# Tuning a nanobody against ribosomal protein uS15

The target was small ribosomal subunit protein uS15: MSITPERKQEMIKDYATKEGDTGSPEVQVAILTERITNLTEHFKIHKKDNHSRRGLLMMVSQRRRLLDYLKGKNVKRYEDLIGRLGIRK

The starting nanobody, numbered sequentially along its chain, was: QLQLVETGGGLVKPGGSLRLSCVVSGFKVRNWAMAWVRQAPGKELEWVSSIHSFFSIIYYEDSVKGRFTISTDNAKNTLYLQMSSLKPEDTAVYYCARGALRTPDADYWGQGTQVTVSS

Backbone model:
Amino acid sequence: MSITPERKQEMIKDYATKEGDTGSPEVQVAILTERITNLTEHFKIHKKDNHSRRGLLMMVSQRRRLLDYLKGKNVKRYEDLIGRLGIRK
Amino acid sequence: QLQLVETGGGLVKPGGSLRLSCVVSGFKVRNWAMAWVRQAPGKELEWVSSIHSFFSIIYYEDSVKGRFTISTDNAKNTLYLQMSSLKPEDTAVYYCARGALRTPDADYWGQGTQVTVSS
């Protein structure tokens, strides 16, 4: 699922930890969260799309790895991010 | 400085409606998981509904589905809970909470607003 350039800039603006930070774990997790949400809605409509289901599982795994990385680097940033996204489990 | 201020509670008859508001300062409601959590007299906190406006995520606890509607006005930085078909068991203090999605475990809380559903 593609994200428009405008939407991506919104995520960068809102989730960057400092200005110009386009690659932080926070921004990457926000982008993945958008893609996961979009694909989950797609799957509800196209229930037999096993390719989309596999893609969803891969993105959820990738987001978990980024969150684990952030938790190891800075617990406070990790706690803030999961609170922002509401993904406390 | 973060602030969440609930208003709109009151006394209403069964079957009635109320609209709760939570005016937020110190952060943009659009960018955070936001929730309504309630506590009935003598009971533990019960999660009611959550919204993440940026990602278009909305959840409801089963007992309020079809009766309550959560929403935001991002321009006014305000969270709402439209309650209809109210029942006596909806009587509680209703809290606006930040950082909660399907759980009463949140990082910031408002002061709460009392909702009383009684004949």

Every structure and binding outcome here is a prediction from a modelled interface, not a measurement.

## The CDR2 aromatics and CDR1

The first step was F55T, replacing a CDR2 ring that lay against target Y15, A30, T33, E34 and L85. With this mutation, predicted affinity decreased. No reliable pose emerged, perhaps because threonine was too small and polar for that patch.

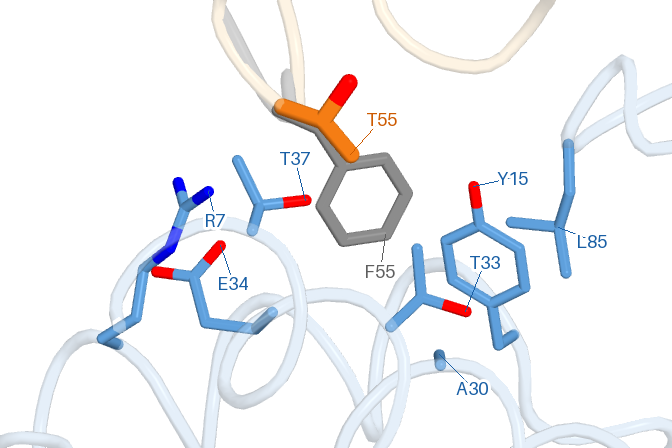
F55T overlaid on the earlier pose near target Y15, A30 and L85, with the old side chain gray, the new one orange and target residues blue. Throughout, dashed lines are the polar contacts of just the one model drawn; a bond that most other predictions lack is treated as absent in the text.

N31D/F55L changed the same ring along with binder N31, which touched target D14 and made a backbone hydrogen bond to target Y15. Modelled recognition was about equal to that of the starting design, which remained the current lead. Leucine made only glancing contacts and D31 sat near the like-charged target D14, but gains elsewhere, including a salt bridge from binder D107 to target R88, may have compensated.

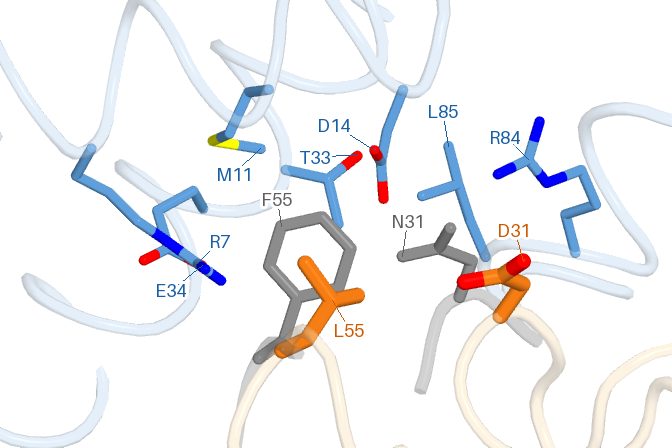
N31D/F55L with target D14, T33, E34 and L85.

N31R/W32Y/F54V altered N31, W32 (resting on target G83 and R84) and F54 (against target R7, E10 and M11). Computed affinity fell relative to the current lead. The model could not place the binder reliably, and no single mutation could be blamed.

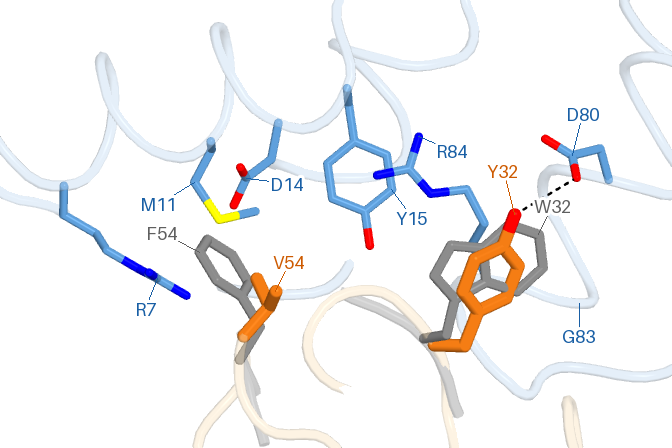
W32Y and F54V with target R7, M11, G83 and R84.

F54L/F55Y/G99D changed both CDR2 rings and a CDR3 glycine that grazed target G83. It yielded a binder predicted to grip less firmly. The pose was uncertain, so contacts offered no explanation.

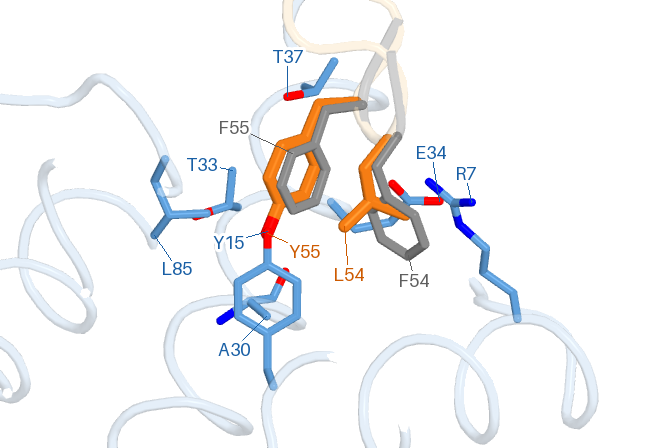
F54L and F55Y overlaid on the earlier pose near target R7, Y15 and E34.

W32F shrank the ring lying on target G83 and R84. Versus the current lead, this was predicted to be about as good a binder, and it was not kept. Phenylalanine retained only the contact with target R84, suggesting that a smaller ring was enough.

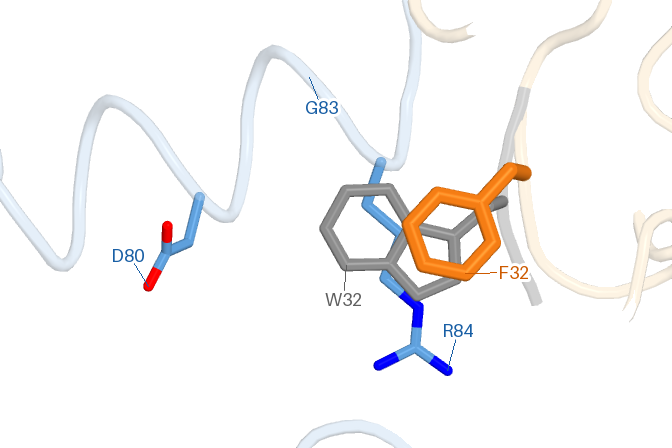
W32F with target D80, G83 and R84.

N31F/F54L/D105N replaced the asparagine beside target D14, the ring on target M11 and a CDR3 aspartate with no consistent partner. With these mutations, expected affinity dropped. No dependable pose was found, possibly owing to the lost ring at 54.

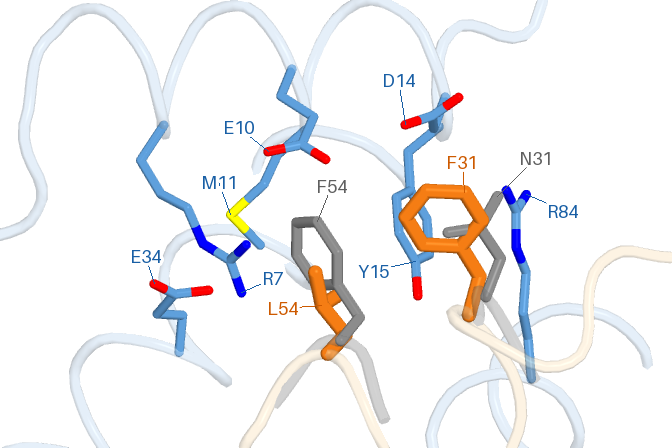
N31F and F54L with target R7, M11, D14 and Y15.

R30H/F55L exchanged an arginine salt-bridged to target E10 and the ring against target A30 and L85. Predicted recognition was poorer than in the current lead, with no settled pose. Since F55L had been tolerated alongside N31D, losing the arginine may have mattered.

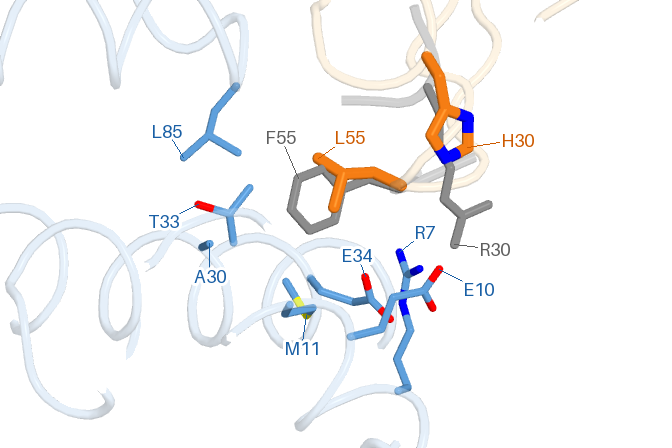
R30H/F55L with target E10, A30, T33 and L85.

H52D/F55H/L101Y changed F55 again, plus H52 (hydrogen-bonded to the target R84 backbone and touching target L85) and L101 (on target G86). Modelled affinity decreased. The binding mode was unresolved; added polarity around target L85 was one plausible cause.

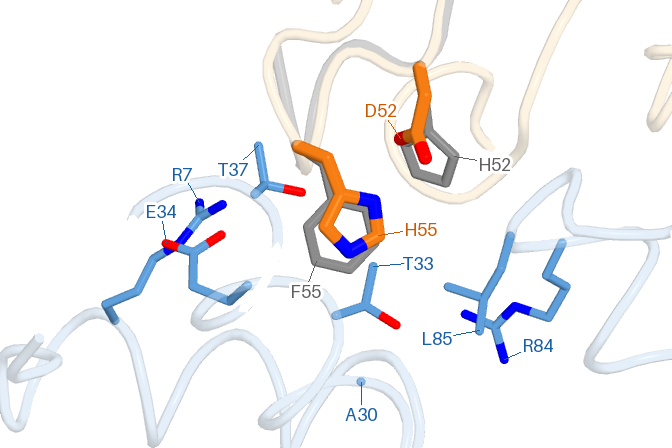
H52D and F55H overlaid on the earlier pose near target T33, R84 and L85.

## CDR2 positions 54 to 57

F54Y added a hydroxyl to the ring lying on target R7, E10 and M11. It yielded a binder predicted to grip far more firmly, which became the current lead. Tyrosine kept the backbone hydrogen bond to target R7, lay against target R7, M11, D14 and Y15, and gained a hydrogen bond to D14. The hydroxyl probably gave that acidic side chain a partner while the ring preserved the packing along the helix.

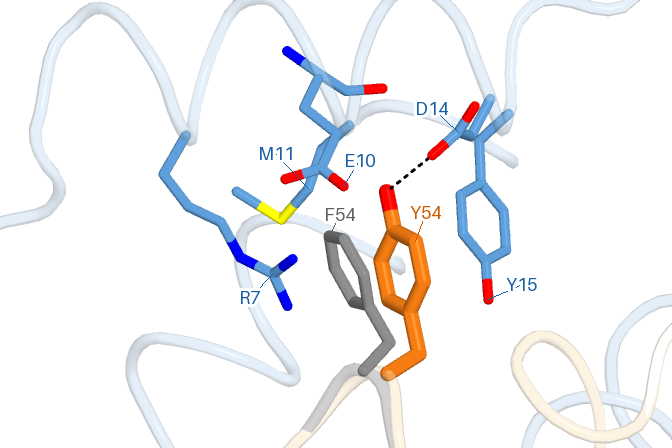
F54Y with target R7, E10, M11, D14 and Y15.

Y54N/F55P replaced that tyrosine and the neighbouring ring on target A30 and L85. Versus the current lead, this was predicted to be a much weaker binder. No reliable pose remained, plausibly because both rings were gone and proline constrained the loop.

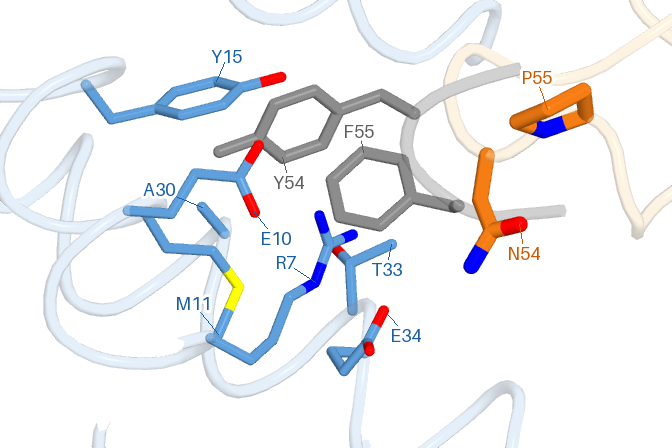
Y54N/F55P overlaid on the earlier pose near target M11, Y15, A30 and E34.

I57R put a long, charged side chain where isoleucine had brushed target T37. With this mutation, predicted affinity decreased. Arginine formed a salt bridge with target E41 and hydrogen bonds to target N38 and the T37 backbone, but binder F55 lost contact with target Y15 and A30. Polar contacts must compete with water, and these may not have repaid the lost packing.

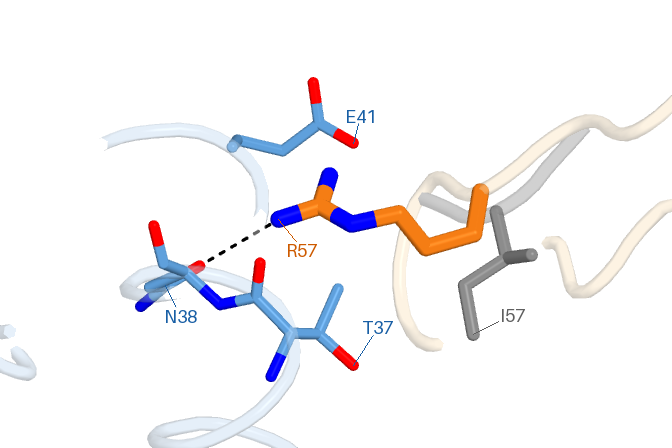
I57R with target T37, N38 and E41.

Y54S/L101H swapped the tyrosine bonded to target D14 and the leucine on target G86. Modelled recognition was far poorer than in the current lead. The pose was uncertain, and serine was probably too short to stand in for tyrosine, though L101H may have contributed.

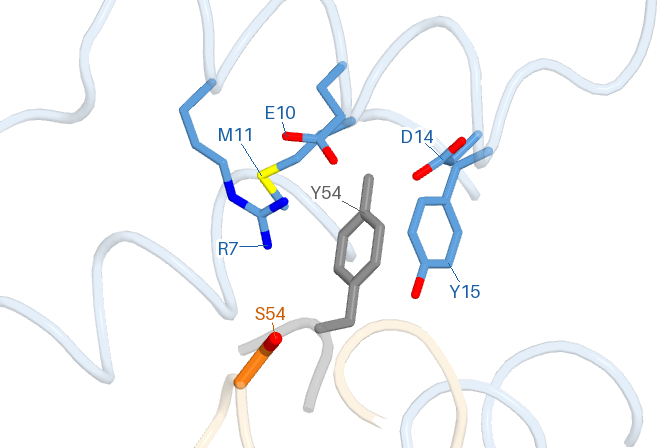
Y54S with target R7, M11, D14 and Y15.

Y54V changed only the tyrosine lying along target R7, M11, D14 and Y15. Computed affinity fell sharply, and the binder had no dependable placement. This isolated the importance of position 54, where a small hydrophobic group apparently could not replace the ring and its hydroxyl.

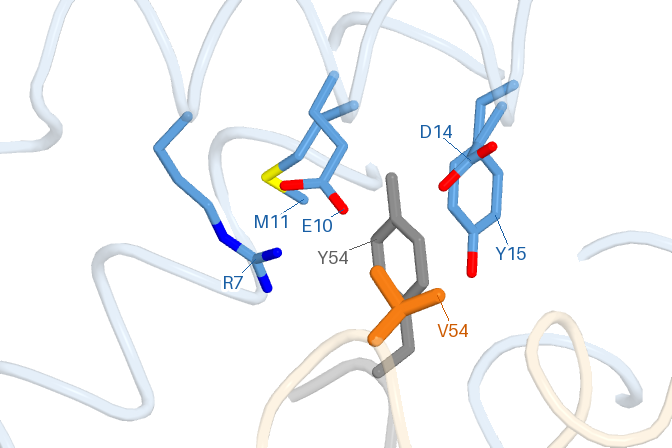
Y54V with target R7, M11, D14 and Y15.

Y54I/A106W altered the same tyrosine and a CDR3 alanine without a regular target contact. It yielded a binder expected to grip far less firmly. Again no clear pose emerged, consistent with a preference for an aromatic at 54.

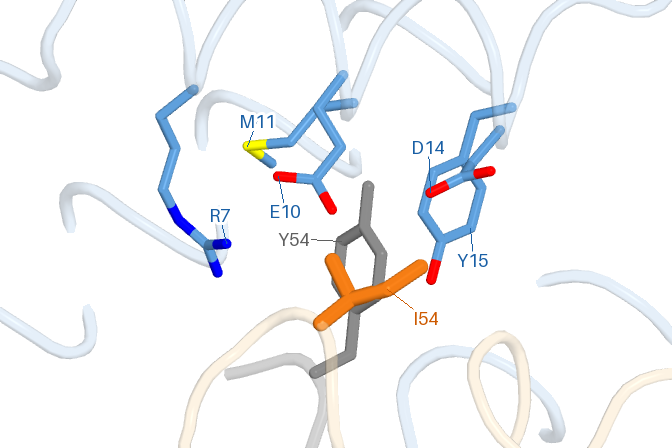
Y54I with target R7, M11, D14 and Y15.

## Around target D14 and D80 to G86

W32Y/H52N/I57L changed the ring on target G83 and R84, the histidine bonded to the target R84 backbone and the isoleucine skimming target T37. This variant was predicted to be the stronger binder and became the current lead, retaining Y54. Binder Y32 added a hydrogen bond to target D80, N52 kept the backbone bond, and L57 settled against target T37. Binder N31 and A33 also gained backbone hydrogen bonds to target R84 and G83, respectively. The fit along this segment seemed closer, but the credit could not be divided among the mutations.

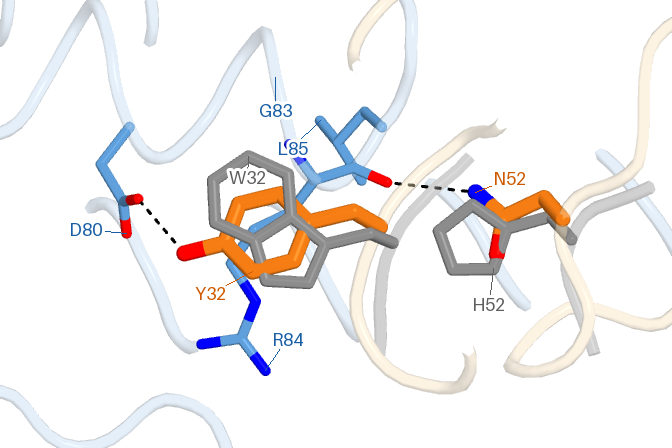
W32Y and H52N with target D80, G83, R84 and L85.

N52P/G99L replaced the asparagine bonded to target R84 and a glycine lightly touching target I82, G83, G86 and R88. With these mutations, predicted affinity dropped steeply, leaving no trustworthy pose. Proline cannot donate a hydrogen bond and leucine may have crowded the target, so either could have been responsible.

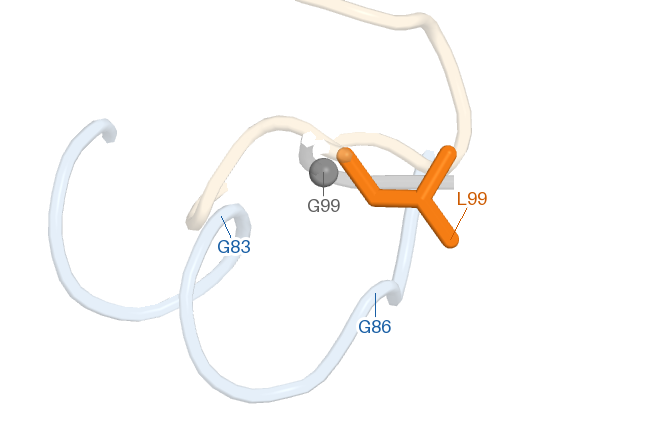
G99L overlaid on the earlier pose near target G83 and G86.

N31L/S56G changed the asparagine whose backbone bonded to target R84 and a serine with no lasting target contact. Modelled recognition improved over the current lead, and both mutations were carried forward. L31 rested on target D14, while G56 found no steady partner. Binder R30 lost both an unfavourable approach to target R7 and its salt bridge to target E10, and binder F55 lost contact with target Y15. These mixed changes did not clearly explain the gain.

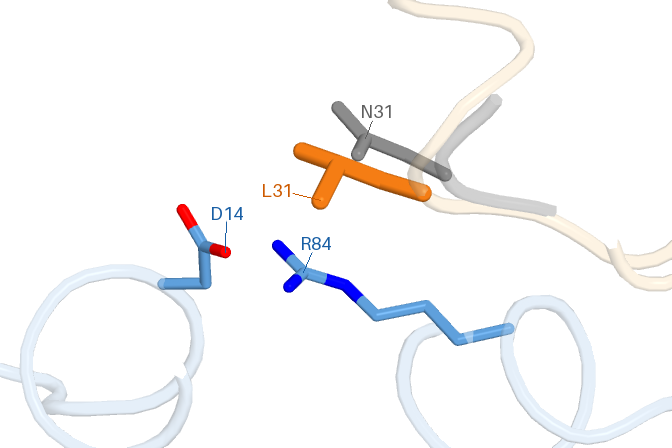
N31L with target D14 and R84.

R30N/A33T/N52V altered R30 (by now salt-bridged to target D14), A33 (paired backbone to backbone with target G83 and R84) and N52 (bonded to target R84). Computed affinity decreased greatly. The new threonine added hydrogen bonds to the target backbone, but N30 had no stable contact and V52 only grazed target R84 and L85. The lost polar contacts, or extra bulk at 33, probably outweighed the additions.

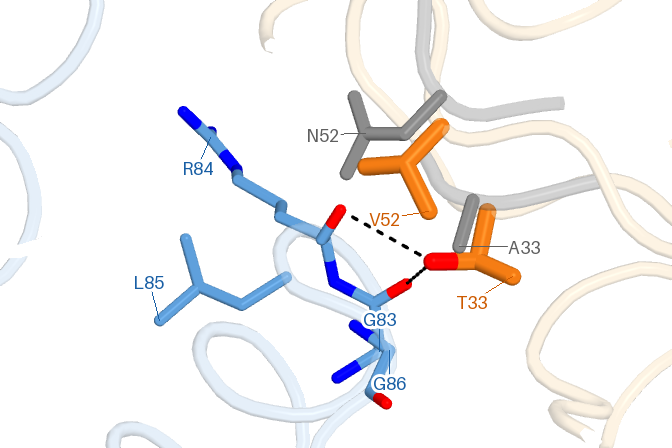
A33T and N52V with target G83, R84, L85 and G86.

L31F/A33V/D105P changed the leucine on target D14, the same backbone-paired alanine and an aspartate just reaching target R88. It yielded a binder predicted to grip much less firmly. F31 still touched target D14, V33 kept the backbone bonds and met target L85 and G86, P105 had no steady partner, and binder R30 regained target E10. The contacts did not explain the loss, although both variants with a branched residue at 33 fared badly.

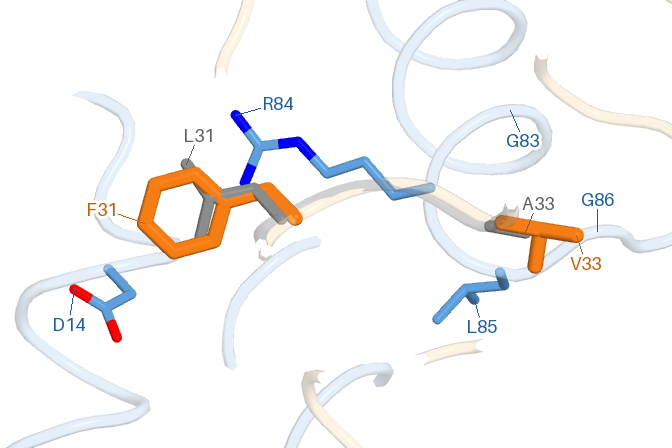
L31F and A33V with target D14, G83, R84, L85 and G86.

## What uS15 wants from a binder

The best design carried N31L/W32Y/H52N/F54Y/S56G/I57L and was predicted to bind far better than the start, with a confidently modelled interface: QLQLVETGGGLVKPGGSLRLSCVVSGFKVRLYAMAWVRQAPGKELEWVSSINSYFGLIYYEDSVKGRFTISTDNAKNTLYLQMSSLKPEDTAVYYCARGALRTPDADYWGQGTQVTVSS

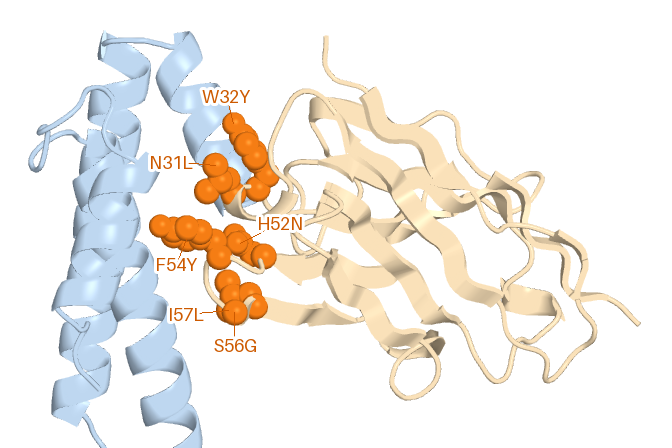
The final complex, with the target pale blue, the binder pale orange and side chains that differ from the start as orange spheres.

The predictions most clearly favoured tyrosine at binder position 54, lying along target R7, M11 and Y15 and bonding to D14. Beside it they favoured phenylalanine at 55, covering target A30, T33, E34 and L85; leucine was tolerated in only one combination.

Against target D80 to G86, the favoured binder had an aromatic at 32, alanine at 33 for backbone pairing, and a hydrogen-bond donor such as asparagine at 52. Binder leucines 31, 57 and 101 supplied further packing, while binder R30 and D107 formed salt bridges with target D14 and R88.

The predictions argued against non-aromatic residues at 54, threonine at 55 and arginine at 57. Branching at 33 and replacing G99 also looked unfavourable, though these were seen only alongside other mutations. Extra contacts alone did not guarantee better predicted binding, particularly when existing packing was lost.